# An antibody Fv against the DUF5960 family protein of Jeotgalibaca porci

Target sequence: MQINHYSADYKRFEQDFTSVYAGIEPLFSIADDLERAMTKDKPYFILPAQQAVDGERRVFYFDVAGDEYIYSHYERV

Starting Fv: VH: EVQLVESGGGLVQPGGSLRLSCAASGFTSSKYLDHWVRQAPGKGLEWVASIFTFFGFIYYADSVKGRFTISADTSKNTAYLQMNSLRAEDTAVYYCARITYEDGSLSTYWGQGTLVTVSS VL: DIQMTQSPSSLSASVGDRVTITCRASQSISNYLAWYQQKPGKAPKLLIYSASKLASGVPSRFSGSRSGTDFTLTISSLQPEDFATYYCQQGYISTRTFGQGTKVEIK

Co-folded model of the target and the binder:
């Protein structure tokens, strides 16, 4: 399973994510969360409040299409 | 024994192109952040570009944006830096570096560097 | 871009001295700052990450601290192998800017 880096959905994910995360630990944690979420019908990862530049927790949702993750949206929770 | 080895440096005229490679061996992690960092003769370190391999997130310094392209081939455990429209100020030793993060601990690894000289 | 202003540019010290090097960020970067050591002709070596966490294999005489946007590297008792150039690097969001470096020379 992988993300298509050339898609419009990837570019939108990049925009939504890179404006809010802080540090490098979220990149590794997100990758681990998505790998663990491969058995779910709607994979997601959590950006904790302490790793967000505005202190607000976010959940990033993906769909699965074939062997790719397709970014959907995020929610503040 | 982990290792990063840069290659592809050399002498090139202004406006020319070079492709640098960073071949990694001995690494067990599938998730890593690869960097290119350069150092002009007698100068400090300058970050150039980064790629996080799982997502393919790519970041560039303003000085190289639009001219340089970082990429990775995870099947070969190799990162690349395609350098186009080279300028004299791009002359530097280019290092590749890798960050891994396991069990709450961050590790970094560096290659030996490869010299790029841009001269008329 | 986030600018990292490092001071001093150079210093002279004797073996056994306590050395402090400062780095200031142009904006808040939380604790996402690293310190590197570089000897002539060699690649840099990570000393400190996340402002205060000691990297593996680094002697305990090295320590890092943060006060707001000011970051400090301290060498509690300088050793002969510590004469080198030191760089801070921010890793806050997307960019990874280095300070200009501090050369620590033998007095």
């Amino acid at each position: 399973m992988q993300i298509n880096h050339y898609s419009a959905d990837y570019k939108r994910f990049e925009q939504d994510f890179t404006s809010v995360y802080a540090g490098i630990e979220p990149l590794f944690s997100i990758a681990d969360d998505l790998e663990r979420a491969m058995t779910k019908d709607k994979p997601y990862f959590i950006l904790p409040a302490q790793q967000a530049v505005d202190g607000e927790r976010r959940v990033f949702y993906f769909d699965v299409a074939g062997d790719e993750y397709i970014y959907s949206h995020y929610e503040r929770v | 024994e982990v290792q990063l080895v840069e290659s592809g440096g050399g002498l090139v005229q202004p406006g020319g192109s070079l492709r640098l490679s960073c071949a990694a061996s001995g690494f067990t992690s599938s998730k890593y952040l690869d960097h290119w960092v350069r150092q002009a003769p007698g100068k400090g370190l300058e970050w150039v570009a980064s790629i996080f391999t799982f997502f393919g997130f790519i970041y560039y310094a303003d000085s190289v944006k639009g001219r340089f392209t970082i990429s990775a081939d995870t099947s070969k455990n190799t990162a690349y830096l395609q350098m186009n429209s080279l300028r004299a100020e791009d002359t530097a030793v280019y290092y590749c570096a890798r960050i891994t993060y396991e069990d709450g601990s961050l590790s970094t690894y560096w290659g030996q560097g490869t010299l790029v000289t841009v001269s008329s | 871009d986030i600018q990292m202003t490092q001071s001093p540019s150079s210093l002279s010290a004797s073996v056994g001295d306590r050395v402090t090097i400062t780095c200031r960020a142009s904006q808040s970067i939380s604790n996402y700052l690293a310190w590197y050591q570089q000897k002539p002709g060699k690649a840099p070596k990570l000393l400190i990450y996340s402002a205060s966490k000691l990297a593996s294999g680094v002697p305990s005489r090295f320590s890092g601290s943060r006060s707001g946007t000011d970051f400090t590297l301290t060498i509690s008792s300088l050793q002969p192998e510590d004469f080198a150039t030191y760089y801070c690097q921010q890793g806050y969001i997307s960019t990874r800017t280095f300070g200009q470096g501090t050369k620590v020379e033998i007095k």

The site spanned a helical surface, with hydrophobic F13, F17, L27, F28, I30, A31 and L34 alongside acidic E14, E25, D32 and E35, and an adjoining loop, Y21 to I24. VH covered the helices, largely through the phenylalanines of CDR-H2, while VL met the loop. Binder residues are marked VH or VL and numbered sequentially along each chain, not by an antibody scheme; unmarked residues are the target's.

All structures and binding effects here were computed, not measured, and may be mistaken.

## The aromatic contacts

Round 1 combined VH F52W and VH Y101R. The variant's predicted affinity was lower than that of the running best, then the starting design. VH F52 had rested on L27, F28 and A31, and VH Y101 on E25 and F28. Arginine might have paired with E25, but both rings around F28 changed at once, and no reliable pose emerged to show which mattered.

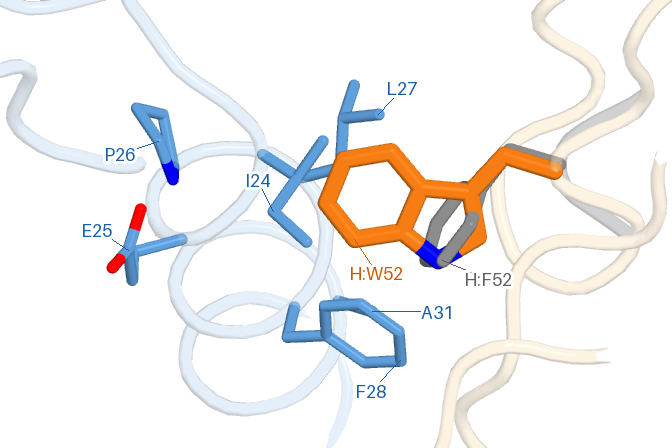
VH F52W overlaid on the earlier pose near L27, F28 and A31, with the old side chain gray, the new one orange and target residues blue. These views use one predicted model apiece and draw its polar contacts as dashes; the text follows the consensus of the predictions, so the two can differ.

Round 2 tested VH F55W with VL Y92H, and the variant was predicted to bind far less strongly than the running best. VH F55 had sat among F13, I30, A31 and L34, and VL Y92 against A22 and V53. Tryptophan may have crowded the first patch, or histidine been too polar for the second, but the pose was too uncertain to tell.

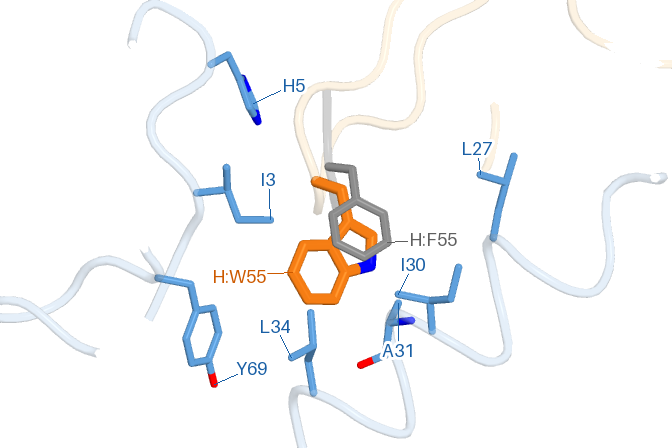
VH F55W overlaid on the earlier pose near L27, I30, A31 and L34.

With VH F54W and VH G56L in round 3, the complex was expected to be less stable. VH F54 had lain against A31, L34 and E35, while VH G56 only grazed Y10. Both mutations added bulk to one loop, and losing glycine also restricts the backbone. The variant could not be placed with confidence.

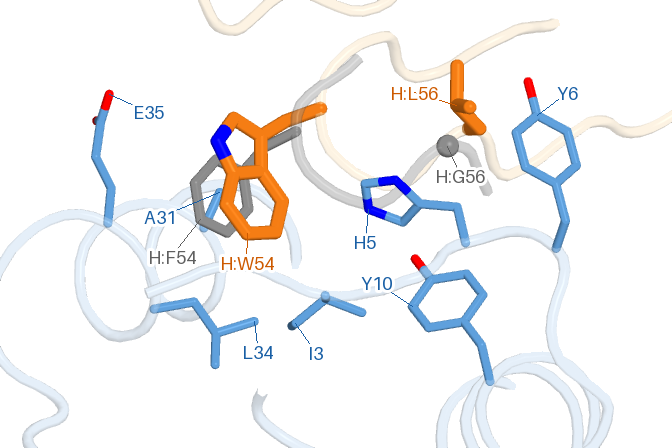
VH F54W and VH G56L with Y10, A31, L34 and E35.

Round 4 brought VH I58T and VL Y92F, and predicted binding improved. VH residue 58, previously just brushing E14, now hydrogen-bonded to it through its backbone. VL F92 kept the tyrosine's contacts with A22 and V53 and its backbone bond to G23, so the hydroxyl seemed dispensable. Elsewhere, VH L33 reached L27 and VH F54 left L34. Neither mutation could be credited alone, and both entered the running best.

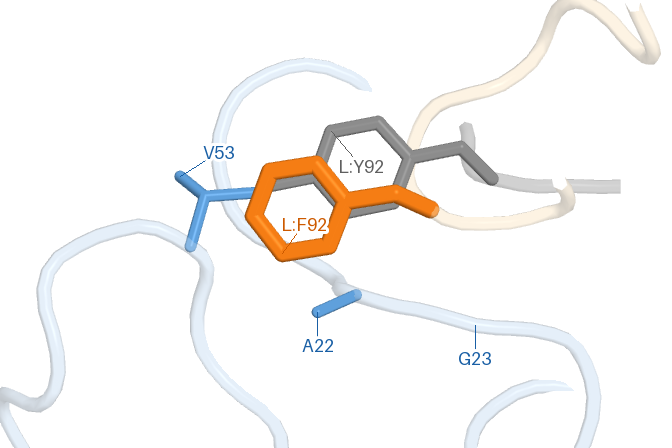
VL Y92F with A22, G23 and V53.

## CDR-H2 and the Y10 to F17 helix

Round 5 paired VH F57D with VL Y32W. Affinity, as modelled, fell far below that of the running best. VH F57 had covered Y10, F13, E14, F17 and L27, and VL Y32 had lain over A22 and G23. No dependable pose was found, but aspartate was plausibly a poor match for a greasy patch bordered by acidic E14.

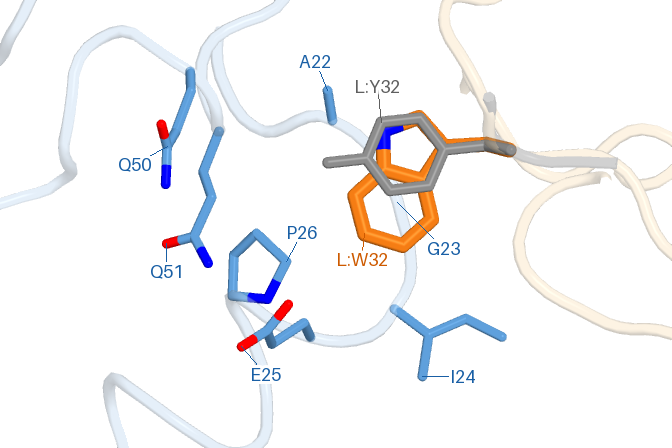
VL Y32W overlaid on the earlier pose near A22, G23 and Q50.

Round 6 assessed VH Y32L with VH F57Y, and computed binding was much weaker. VH Y32 had hardly met F28, and the tyrosine added only a hydroxyl to the ring at VH 57. Burying that hydroxyl could have been costly, or VH Y32 may have supported its own loop. With the pose unresolved, both remained guesses.

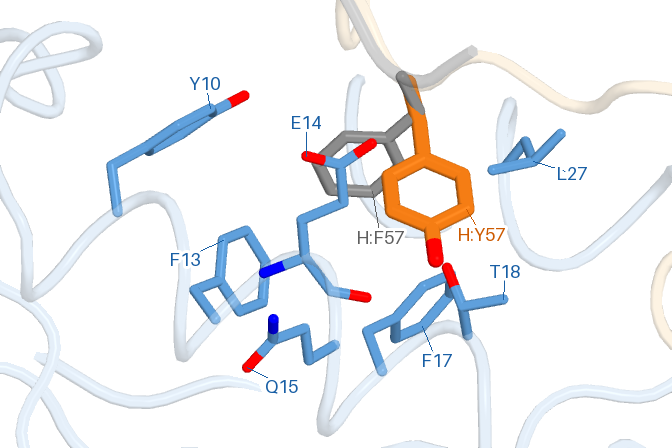
VH F57Y overlaid on the earlier pose near Y10, F13, E14 and F17.

Given VH F55M and VH F57R in round 7, the complex was predicted to be far less stable. Flexible chains replaced two rings that had covered the hydrophobic surface from Y10 to L34. Arginine could in principle reach E14, but would bring charge against F13 and F17. The modelling settled on no trustworthy arrangement.

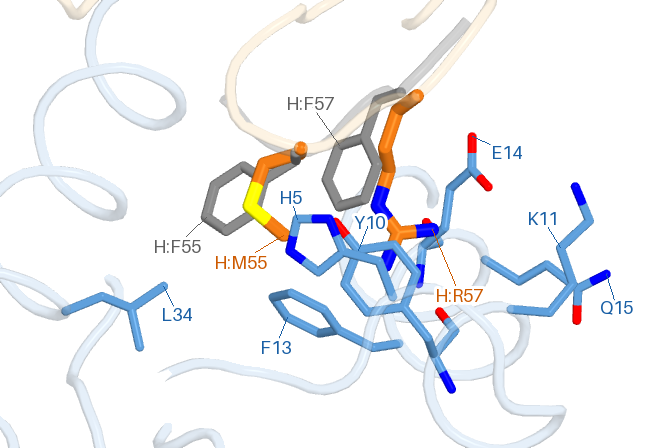
VH F55M and VH F57R overlaid on the earlier pose near Y10, F13, E14 and L34.

## CDR-L3 and the Y21 to I24 loop

With VH T100I and VL G91N in round 8, modelled binding strengthened. VH residue 100 only skimmed F28, before and after. VL N91 kept the glycine's backbone bond to G23 and added side-chain contact with I24, while VL R96 gained hydrogen bonds to Y21 and the G23 backbone. The visible gains lay in VL, although this pair could not separate the contributions. Both mutations were carried forward.

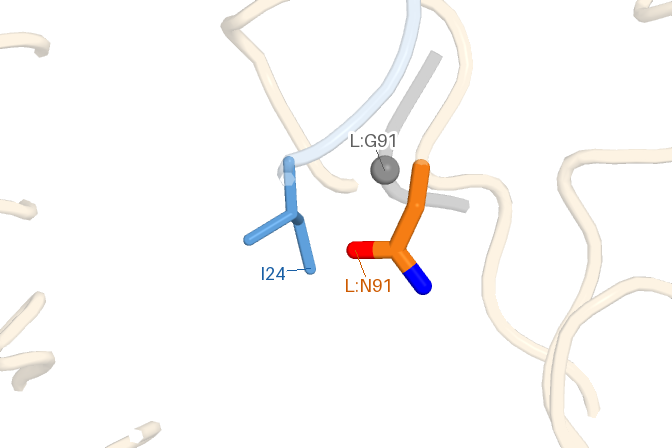
VL G91N beside I24.

Round 9 introduced VL I93F and VL R96S, and predicted affinity dropped sharply. VL F93 leaned on V53, which the isoleucine had scarcely reached, and VL Y32 picked up P26. However, VL S96 made neither of the arginine's hydrogen bonds, VL N91 lost its bond to G23, and VH L33 left L27. The added packing apparently did not repay the lost polar network.

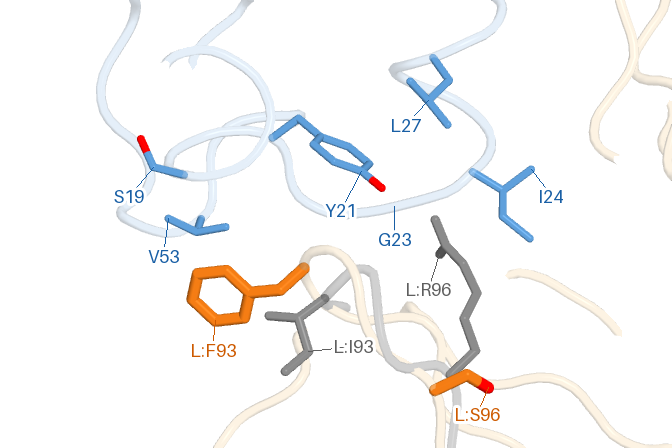
VL I93F and VL R96S with Y21, G23 and V53.

## The edges of the site

Round 10 tried VH K31N with VH T58N, a variant expected to bind much less strongly than the running best. VH K31 had lain along F28 and A31 and formed salt bridges with D32 and E35, whereas VH T58 by now only grazed E14. The pose was uncertain, but a short, neutral asparagine cannot replace those salt bridges, making their loss the likelier cause.

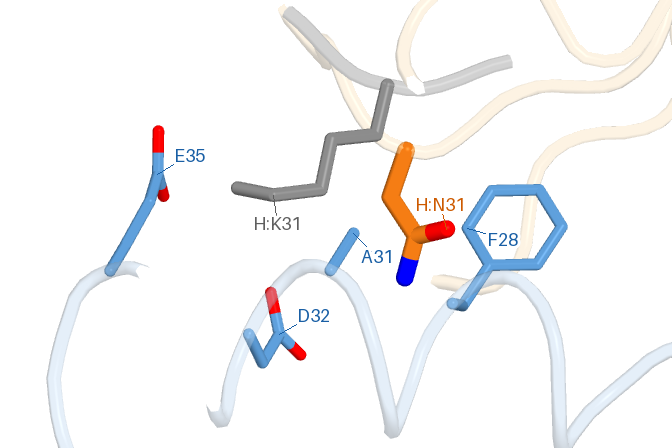
VH K31N overlaid on the earlier pose near F28, A31, D32 and E35.

In round 11, VH F54W alone made the modelled complex far less stable. Phenylalanine had touched both A31 and E35; tryptophan kept only A31, and VH K31 also stopped packing against E35. The larger ring seemingly fitted this end of the helix poorly, consistent with round 3.

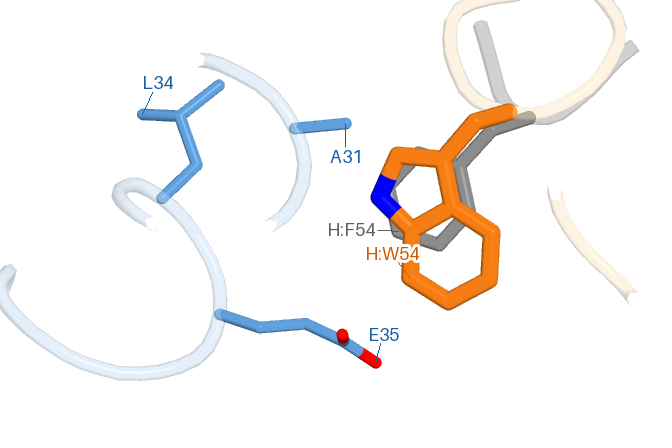
VH F54W with A31, L34 and E35.

With VH Y32R and VL Y32E in round 12, predicted binding weakened greatly. VH residue 32 remained marginal to F28. VL Y32 had covered A22 and G23 and hydrogen-bonded to the Q50 backbone, but glutamate retained only G23. The pose shifted: VH F57 reached T18, while VH K31 lost packing on F28 and E35, and VH Y59 its hydrogen bond to T18. The VL ring may have helped hold the whole Fv in register.

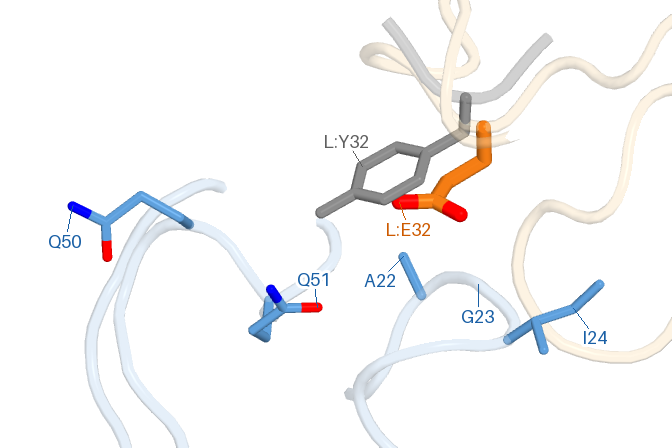
VL Y32E with A22, G23 and Q50.

## Side-chain shape in CDR-H2 and CDR-L3

Round 13 combined VH F57I and VL F92V, and computed affinity was far lower. The rings had met Y10, F13 and E14 on one side of the site, and A22 and V53 on the other. The smaller, branched replacements were still hydrophobic, yet gave no credible pose, suggesting that at least one position needed a ring's reach or flatness.

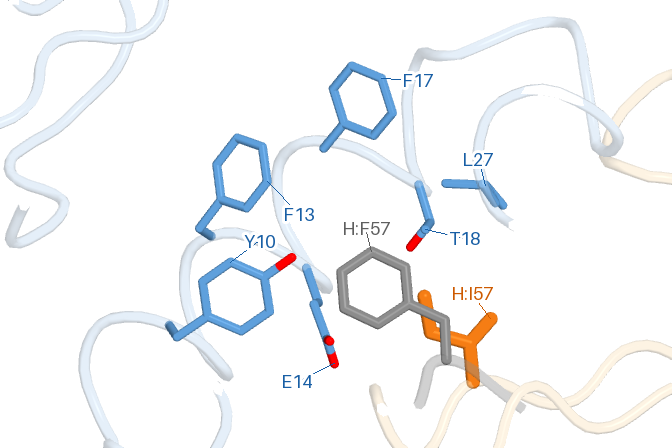
VH F57I with Y10, F13, E14 and F17.

Round 14 assessed VL F92W with VL R96L, and the variant was predicted to bind less strongly. Tryptophan preserved the phenylalanine's contacts and added A52, and VH Y59 gained Y21. Leucine, though, could not form the arginine's bonds to Y21 and G23 and made no lasting contact. As in round 9, extra packing did not appear to compensate.

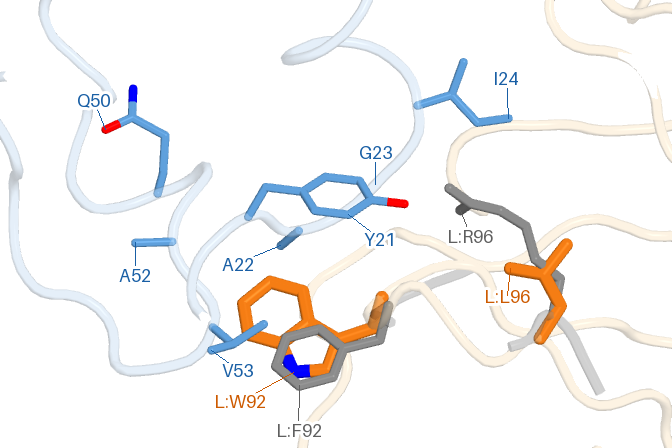
VL F92W and VL R96L with Y21, A22, G23, A52 and V53.

Once the binder acquired VH F55L in round 15, the complex was expected to be far more stable. Leucine kept I30 and A31 but gave up packing on Y10 and L34, while its backbone retained a hydrogen bond to Y10 and added one to H5. VH F57 now reached L27 and I30, though VH K31 lost packing on E35. The smaller side chain probably let CDR-H2 settle more snugly. This variant became the running best.

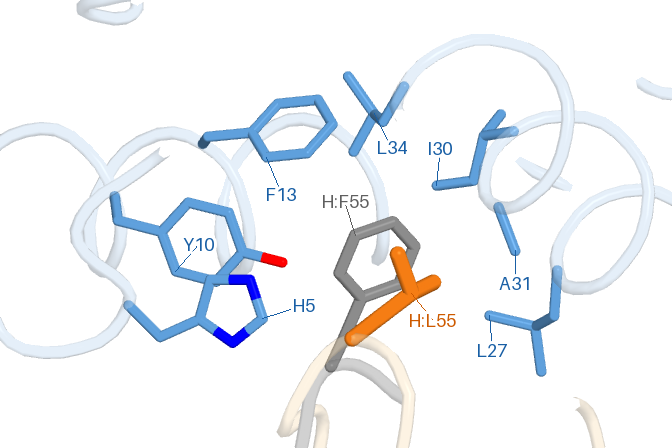
VH F55L with H5, Y10, I30, A31 and L34.

With the reversion VL N91G in round 16, modelled binding weakened markedly. Glycine held neither the I24 contact nor the backbone bond to G23, and the pose moved. VH F57 lost I30, VH I99 lost I24, and VH Y59 no longer hydrogen-bonded to T18. This single mutation supported a real contribution from the asparagine in round 8, perhaps as a brace for the interface.

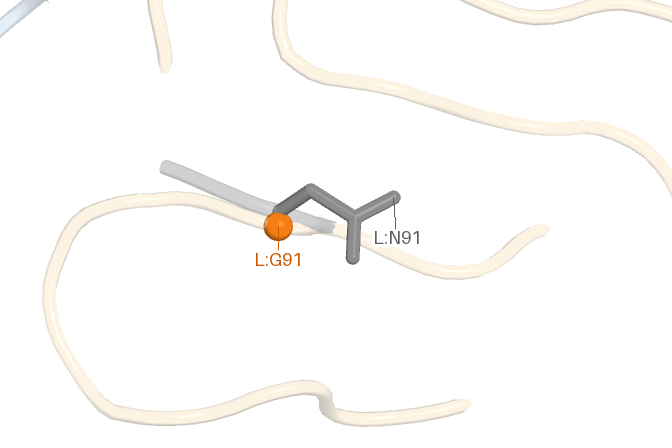
VL N91G, with the earlier binder overlaid on the new pose and no target residue near enough to be drawn.

Round 17 paired VH F57M with VH T58N, and predicted affinity was lower than that of the running best. Methionine retained F13, E14 and F17 but not Y10, L27 or I30, and VH N58 lost the threonine's backbone bond to E14. A slender chain seemingly covered less than the ring had, though either mutation could have contributed.

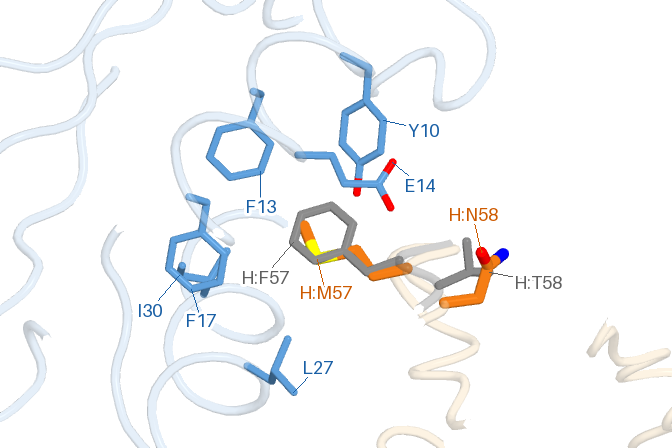
VH F57M and VH T58N with Y10, F13, E14, F17, L27 and I30.

## The resulting interface

The best design overall came from round 15 and carried VH F55L, I58T and T100I with VL G91N and Y92F. It had a confidently modelled interface and was predicted to bind far better than the start.

Final Fv: VH: EVQLVESGGGLVQPGGSLRLSCAASGFTSSKYLDHWVRQAPGKGLEWVASIFTFLGFTYYADSVKGRFTISADTSKNTAYLQMNSLRAEDTAVYYCARIIYEDGSLSTYWGQGTLVTVSS VL: DIQMTQSPSSLSASVGDRVTITCRASQSISNYLAWYQQKPGKAPKLLIYSASKLASGVPSRFSGSRSGTDFTLTISSLQPEDFATYYCQQNFISTRTFGQGTKVEIK

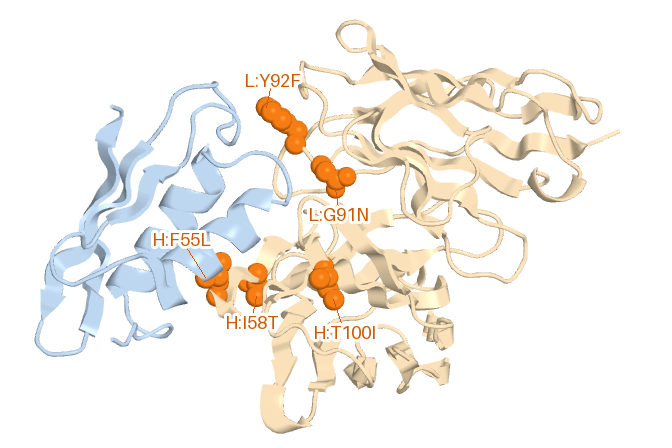
The whole final complex, with the target pale blue, the binder pale orange and side chains that differ from the start as orange spheres.

On the helices, the predictions favored a close hydrophobic fit: leucine at VH 55 against I30 and A31, and phenylalanine at VH 52, 54 and 57. Every replacement of VH F57 fared worse, though always alongside another mutation. Around that core, the favored design set VH K31 against D32 and E35, and VH Y101 against E25 and F28, with hydrogen bonds from the VH T58 backbone to E14 and from VH Y59 to T18.

At the target's loop, they favored rings at VL 32 and 92 over A22, asparagine at VL 91 against I24, and arginine at VL 96 bonding to Y21 and G23. They argued most directly against tryptophan at VH 54 and glycine at VL 91. The paired mutations also cautioned against enlarging the other CDR-H2 rings, putting charge at VH 57, or giving up the salt bridges of VH K31 and the hydrogen bonds of VL R96.